# Mutating a nanobody against ComEA

The target was competence protein ComEA from an Oceanospirillaceae bacterium.

Target sequence: MKFIPFISALCLSLMLSWSPLSFGAGESINLNTANAQEIAEALSGVGPVKALAIIALRDELGGFTDINQLLKVKGIGVSTIQRIGEQIVLE

Starting nanobody, numbered sequentially along the chain: QVQLQESGGGLVQPGGSLRLSCAASGRINDSGSMGWFRQAPGKGREFVASIRLSDGGTDYTDSVKGRFTISRDNAKNTMYLQMNNLKPEDTATYYCARTYVSLFFRDDDDWVHWGQGTQVTVSS

Predicted complex (target, then binder):
């Protein structure tokens, strides 16, 4: 009875490609370069409408310098800033 | 996730001084504030002091004005509380905290990251 160990080697290769390095918790987002889809996917409670409004505000301001500037976006208040603030980078 | 770690607590005689430190792990943006709260045994957590990160503006509860000074270092990863003329009623566990809104908040419900606390005991 001969079983080929080919399946074991293939499983090892697949486990290496499943590295959890891409699952980093608390991924940051640069609001000065991100597109609307990236914003809506990254920021809890910020959907497509708010993400587009964030980009419109970014364009009006010529870039963000303070996370609190987001308070000008309708539907973004203090609770939203507190929830998302640790994720935000402004470059 | 940002983690906050207090240090510098201890036992001190009335009239003495202590300097508390709060070290933040990870990158800290310049939005919002950092602050200190304290909790004595059997009491709720109360606001002590805060510093707004954008401009260095400070807020103090009345019982510590003129005795305590909040500051931060140039690296912007460490906040300090210099506590002078300490009194027995200053005995408490001191917590550092972080909020991302740049208003002066005194309610602990408006603060989103907390350290583990450092004990300050003022006794003869």
């Amino acid at each position: 009875m001969k079983f080929i160990p080919f399946i074991s080697a293939l499983c090892l290769s697949l486990m290496l490609s499943w590295s959890p390095l891409s699952f980093g918790a608390g991924e940051s987002i640069n609001l000065n370069t991100a597109n609307a889809q990236e914003i809506a996917e990254a920021l809890s409670g910020v959907g497509p409408v708010k993400a587009l409004a964030i980009i419109a505000l970014r364009d009006e301001l010529g870039g963000f310098t303070d996370i609190n500037q987001l308070l000008k976006v309708k539907g973004i208040g203090v609770s939203t800033i507190q929830r998302i603030g640790e994720q935000i980078v402004l470059e | 996730q940002v983690q906050l770690q207090e240090s510098g607590g201890g036992l001190v005689q009335p009239g003495g001084s202590l300097r508390l430190s709060c070290a933040a792990s990870g990158r800290i943006n310049d939005s919002g504030s950092m602050g200190w709260f304290r909790q004595a045994p059997g009491k709720g957590r109360e606001f002590v002091a805060s510093i707004r990160l954008s401009d260095g503006g400070t807020d103090y509860t009345d019982s510590v004005k003129g005795r305590f000074t909040i500051s931060r270092d140039n690296a912007k990863n460490t906040m300090y509380l210099q506590m002078n003329n300490l009194k027995p009623e200053d005995t408490a566990t001191y917590y550092c905290a972080r909020t991302y809104v740049s208003l002066f908040f005194r309610d602990d419900d408006d603060w989103v990251h907390w350290g583990q606390g450092t004990q300050v005991t003022v006794s003869s």

All structures and effects described here came from computation, not from experiment.

Variant 1. The nanobody's Thr99 to Val and Tyr100 to Ala, both in CDR3, scored below the starting design. Neither sequence could be placed on the target with confidence, so there were no contacts to explain the drop. The pair removed a hydroxyl and an aromatic ring, and their effects could not be separated. The starting design remained the baseline.

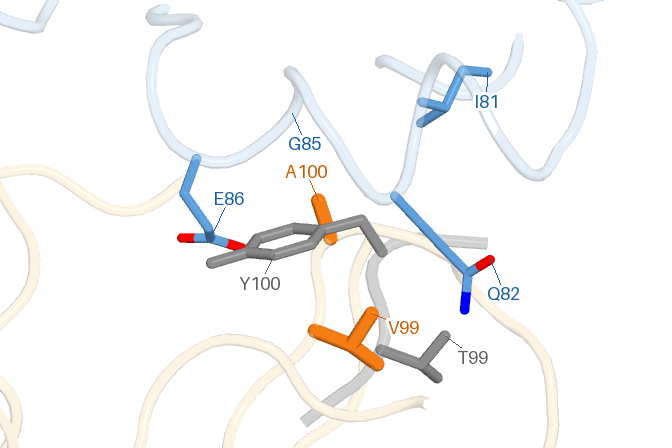
Thr99 to Val and Tyr100 to Ala near target Ile81, Gln82, Gly85 and Glu86, with old side chains in gray, new ones in orange and target residues in blue. The close-ups each come from a single predicted structure, whose polar contacts are dashed; the text counts only contacts that most of the models share.

Variant 2. With Val112 to Phe, also in CDR3, computed binding went down. A small branched side chain became a bulky ring, but the binding mode was uncertain both before and after, leaving no structural account of the loss. The mutation was dropped.

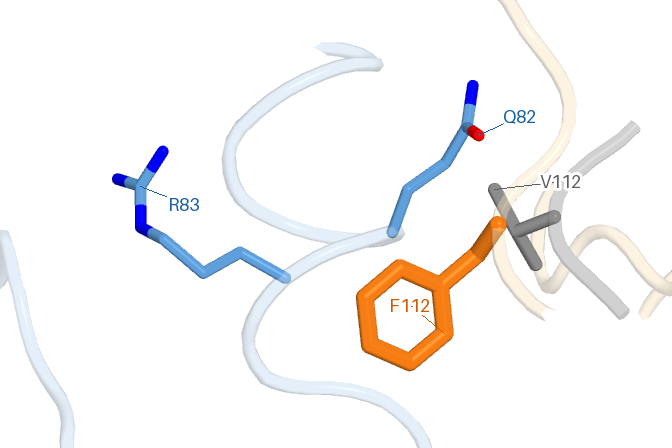
Val112 to Phe, with target Gln82 and Arg83.

Variant 3. Ile28 to Lys in CDR1, together with Ser102 to Asn in CDR3, was predicted to bind far better. Where the baseline had no reliable placement, this variant settled into a defined one. Lys28 packed against the target's Ser28, Gln87 and Val89. Asn102 lay against the target's Asn68 and hydrogen bonded to Asp66 and Asn68, engaging the latter through its own backbone as well. An amide reaches farther than a serine hydroxyl and can both donate and accept hydrogen bonds, which plausibly suited this polar patch. Lysine offers a long stem for packing and a charged tip that tolerates water. Neither mutation could be credited alone, and both entered the new baseline.

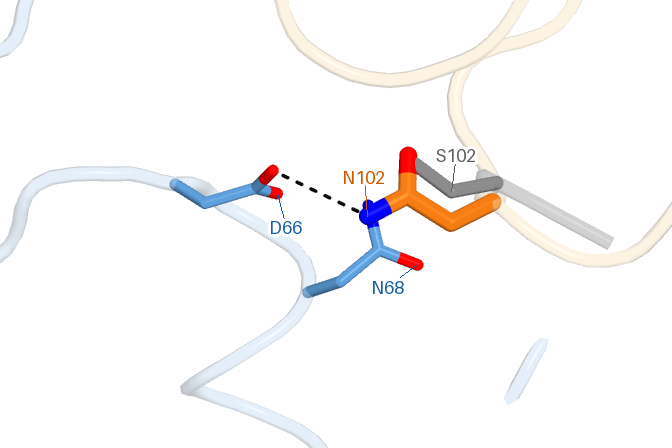
Ser102 to Asn, with target Asp66 and Asn68.

Variant 4. Tyr100 to Met and His113 to Tyr, both in CDR3, scored far below the baseline. Tyr100 had rested on the target's helical residues Ile81, Gly85 and Glu86, while its backbone hydrogen bonded to Asn68 and Gln82. His113 had also leaned on Glu86. The variant no longer had a dependable pose. Flexible methionine may have been a poor stand-in for a flat ring, or the larger tyrosine may have fitted badly at 113. Neither was kept.

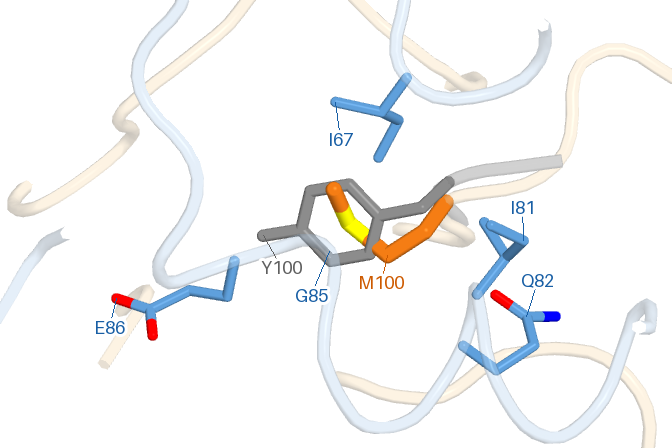
Tyr100 to Met, with target Ile67, Ile81, Gln82, Gly85 and Glu86.

Variant 5. Tyr100 to Ile, on its own, underperformed by a wide margin in silico. The tyrosine's packing on target Ile81, Gly85 and Glu86 gave way to an uncertain placement, and this time the loss belonged to position 100 alone. Glycine leaves an open patch on a helix where a ring can lie flat, and a short, branched side chain probably could not cover it. Isoleucine could in principle make the same backbone hydrogen bonds, which suggested that the ring helped hold that backbone in place. Tyr100 stayed.

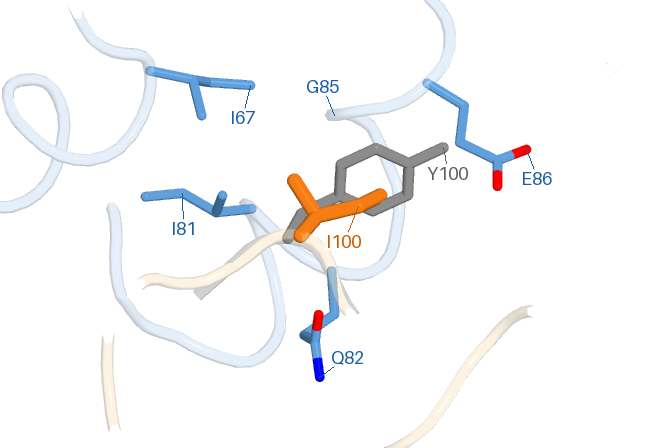
Tyr100 to Ile, with target Ile67, Ile81, Gln82, Gly85 and Glu86.

Variant 6. Computed binding fell sharply with Asn29 to Met in CDR1 and Val112 to His in CDR3. Asn29 had packed on the target's Ile67 and hydrogen bonded to the backbone of Gly85 and Ile88, while Val112 had sat against Gln82. No well-defined complex remained. Methionine cannot reproduce an amide's hydrogen bonds, and histidine is larger and more polar than valine, so either could have been responsible. Both were discarded.

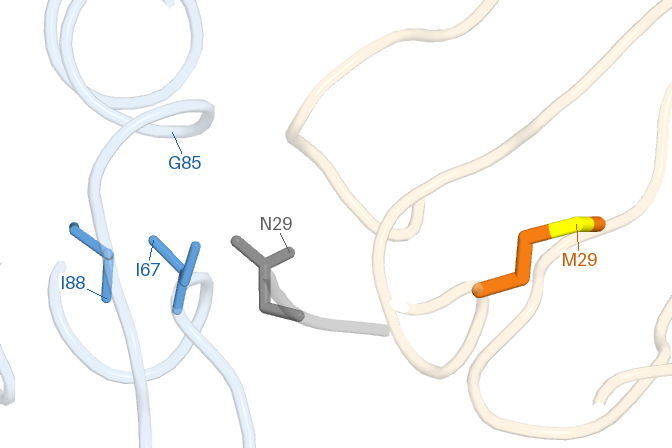
Asn29 to Met, with the variant laid onto the earlier design's pose beside target Ile67, Gly85 and Ile88.

Variant 7. Val101 to Phe with His113 to Arg, both in CDR3, was predicted to bind much worse. Val101 had nestled against the target's Val78, Ile81 and Gln82, and His113 against Glu86. Arginine might seem a natural partner for that glutamate, but the variant could not be docked reliably, so there was no evidence of a salt bridge. Phenylalanine may have overfilled the space that suited valine, though the pairing left the cause open. The baseline held.

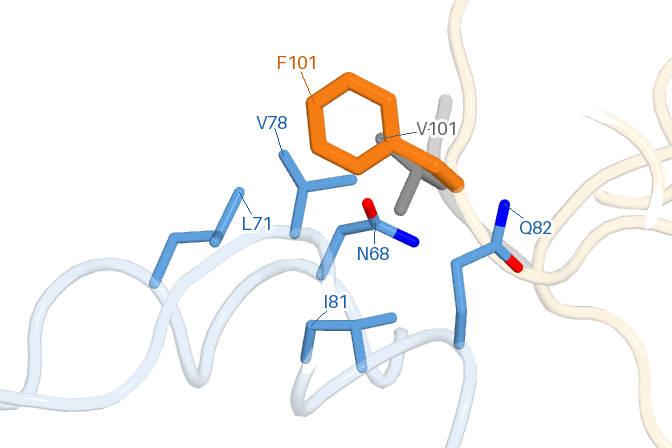
Val101 to Phe, with target Asn68, Leu71, Val78, Ile81 and Gln82.

Variant 8. A double mutation in CDR1, Asn29 to Tyr and Ser31 to Tyr, scored well below the baseline. Ser31 had hydrogen bonded to the target's Asp66 and to the backbone of Ile67, and both it and Asn29 had packed on Ile67. With the tyrosines, the pose became unreliable. Small polar residues can approach a target's backbone closely, whereas tyrosine carries its hydroxyl at the far end of a ring, probably too far out here. Neither mutation went forward.

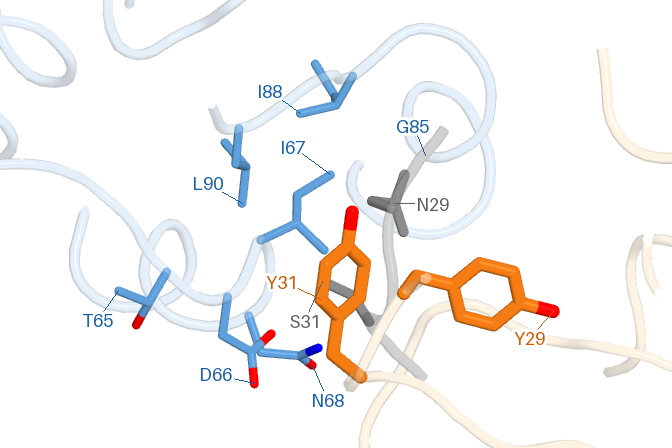
Asn29 to Tyr and Ser31 to Tyr, with target Thr65, Asp66, Ile67, Asn68, Gly85, Ile88 and Leu90.

Variant 9. Ser33 to Ala, in CDR1, outperformed the baseline in silico. Neither residue made steady contact with the target, so the interface did not explain the gain. Losing the hydroxyl may have helped the loop settle against the rest of the nanobody, though that was only a guess. Ala33 joined Lys28 and Asn102 in the baseline.

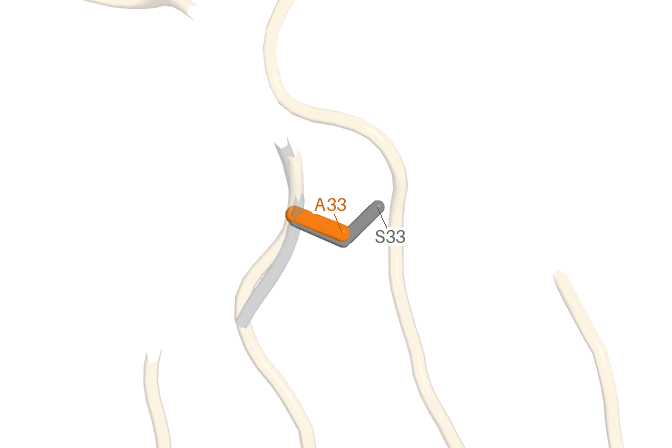
Ser33 to Ala, with no target residue close enough to be drawn.

Variant 10. Tyr100 to Leu, in CDR3, sent computed binding steeply down. The tyrosine's contacts along the target helix and its backbone bonds to Asn68 and Gln82 were replaced by no trustworthy arrangement. Leucine branches farther from the backbone than isoleucine, yet met the same fate. Hydrophobicity alone therefore seemed insufficient, and the position probably needed tyrosine's broad ring, its hydroxyl or both. The tyrosine was retained.

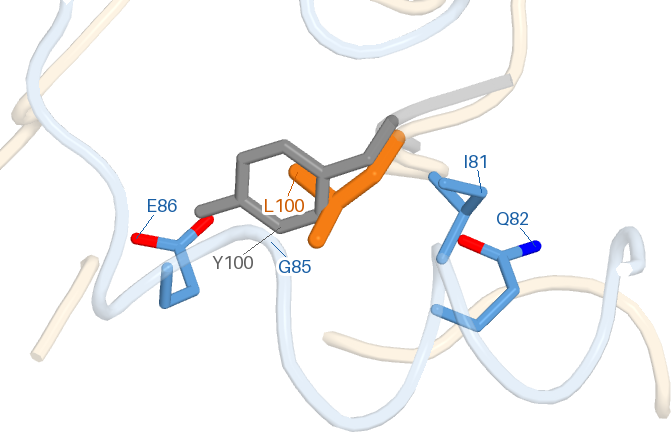
Tyr100 to Leu, with target Ile81, Gln82, Gly85 and Glu86.

Variant 11. Ser31 to Lys, in CDR1, was predicted to bind far worse. Serine had tucked against the target's Asp66 and Ile67, hydrogen bonding to both, but the lysine variant found no convincing position. A positive charge near an aspartate can look attractive, yet lysine was probably too long to fit where the short hydroxyl had. This single mutation showed that position 31 was sensitive in its own right, and it was rejected.

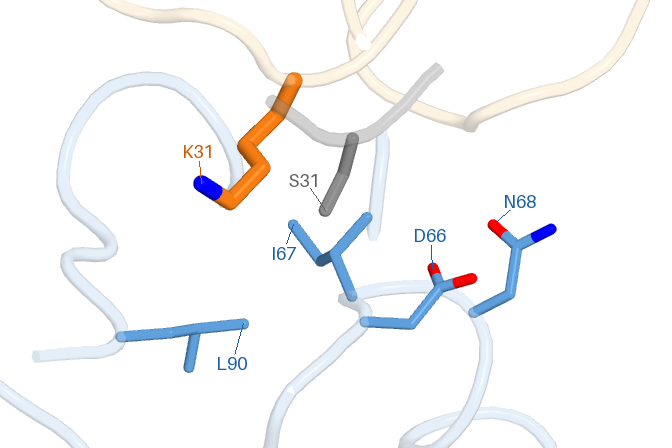
Ser31 to Lys, with target Asp66, Ile67, Asn68 and Leu90.

Variant 12. With Phe105 to Leu, in CDR3, computed binding went up. Phenylalanine had only grazed the target's Val78 and Gln82, and leucine just brushed Gln82. No new contact accounted for the improvement. A smaller hydrophobic residue may have been easier to accommodate at the rim of the interface, where the ring had been doing little. Leu105 became part of the baseline.

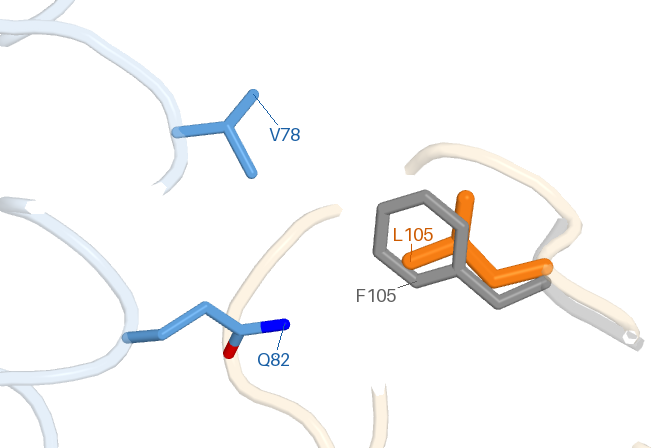
Phe105 to Leu, with target Val78 and Gln82.

Variant 13. Ser31 to Thr and Gly32 to Gln, neighbors in CDR1, underperformed badly in silico. Ser31 had bonded to the target's Asp66 and Ile67, while Gly32 had made only glancing contact with Asn68. The variant's placement was uncertain. Threonine keeps the hydroxyl but adds a methyl group, and glutamine puts a long side chain where there was none and restricts the backbone. Crowding would fit all the substitutions tried at 31, but here Gln32 could equally have been the cause. Both were left behind.

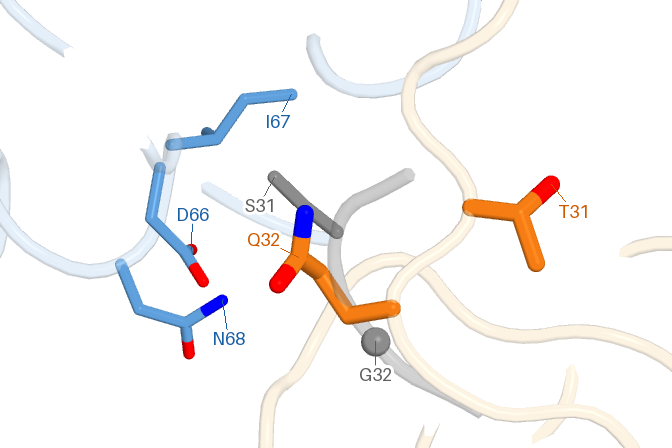
Ser31 to Thr and Gly32 to Gln, with the variant laid onto the earlier design's pose beside target Asp66, Ile67 and Asn68.

Variant 14. Trp111 to Tyr, in CDR3, scored below the baseline. Neither aromatic residue touched the target consistently, so contacts offered no explanation. The larger tryptophan may have supported the loop from within the nanobody, and it stayed.

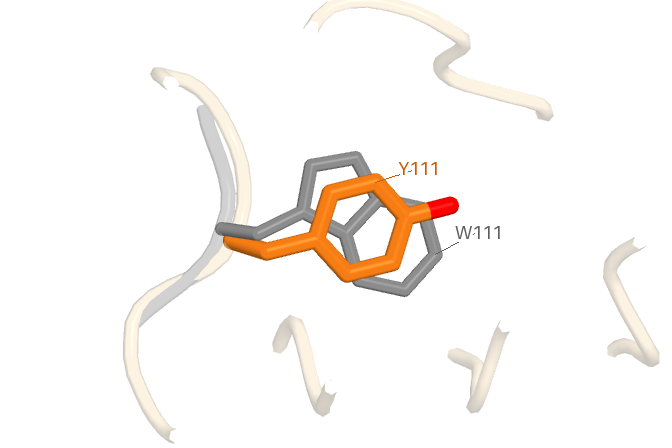
Trp111 to Tyr, with no target residue within drawing range.

Variant 15. Asp30 to Asn, in CDR1, was predicted to bind worse. Aspartate had made no lasting contact, while asparagine came lightly against the target's Asp66. Removing a negative charge near another might have been expected to help, and the faint new contact did not explain the decline. Asp30 was kept.

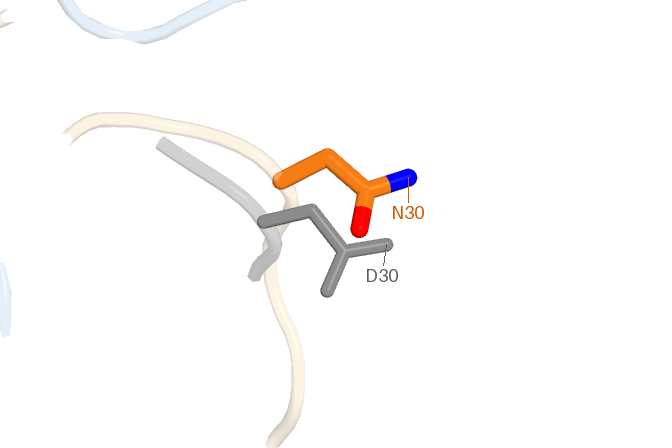
Asp30 to Asn, with no target residue near enough to be shown.

Variant 16. Asp107 to Gly, in CDR3, left computed binding about the same. Neither residue engaged the target steadily, consistent with a position where the charge and side chain mattered little. The baseline was unchanged.

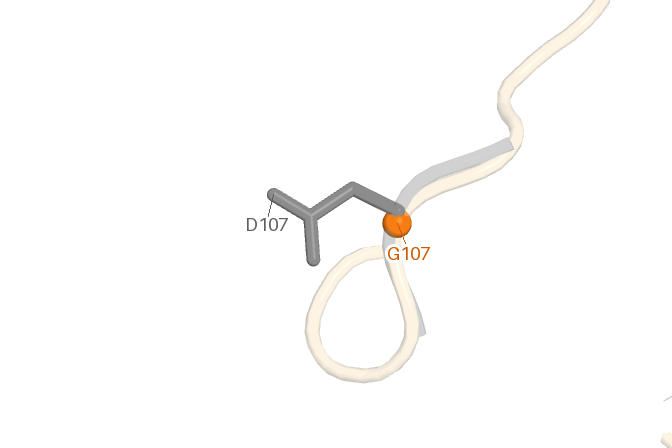
Asp107 to Gly, with no target residue close enough to appear.

The best design overall was variant 12, carrying Ile28 to Lys, Ser33 to Ala, Ser102 to Asn and Phe105 to Leu. It scored far above the starting design and had a confidently predicted interface.

Final sequence: QVQLQESGGGLVQPGGSLRLSCAASGRKNDSGAMGWFRQAPGKGREFVASIRLSDGGTDYTDSVKGRFTISRDNAKNTMYLQMNNLKPEDTATYYCARTYVNLFLRDDDDWVHWGQGTQVTVSS

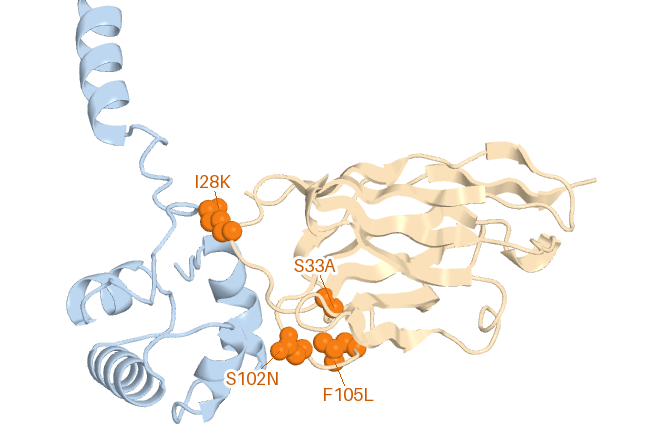
The whole final complex, with the target in pale blue, the nanobody in pale orange and the side chains that differ from the start as orange spheres.

For this target, the predictions favored a nanobody that covered the helical surface from Val78 to Gln87 and hydrogen bonded to the nearby stretch from Asp66 to Asn68. In CDR3, that meant tyrosine at 100 lying across target Ile81, Gly85 and Glu86, a compact valine at 101 against Val78, Ile81 and Gln82, and an amide at 102 facing Asp66 and Asn68. The target's Gln82 was a hub, hydrogen bonding to the nanobody's Thr99 and the backbones of Tyr100 and Asp110, and packing with Val112. Its Glu86 met the nanobody's His113 and framework Val2.

In CDR1, the favored arrangement had Lys28 against target Ser28, Gln87 and Val89, with small polar residues at 29 and 31 reaching the target's backbone. The evidence was firmest for Tyr100 and Ser31, where single mutations undid the modelled pose. Preferences at 28, 29, 32, 99, 101, 102 and 113 rested on paired mutations and were less certain.

The predictions argued against aliphatic replacements for Tyr100, against added bulk at 29, 31, 32, 101 or 112, and against lengthening a side chain merely to offer an opposite charge. Away from the main contacts, they favored the smaller Ala33 and Leu105, along with keeping Asp30 and Trp111.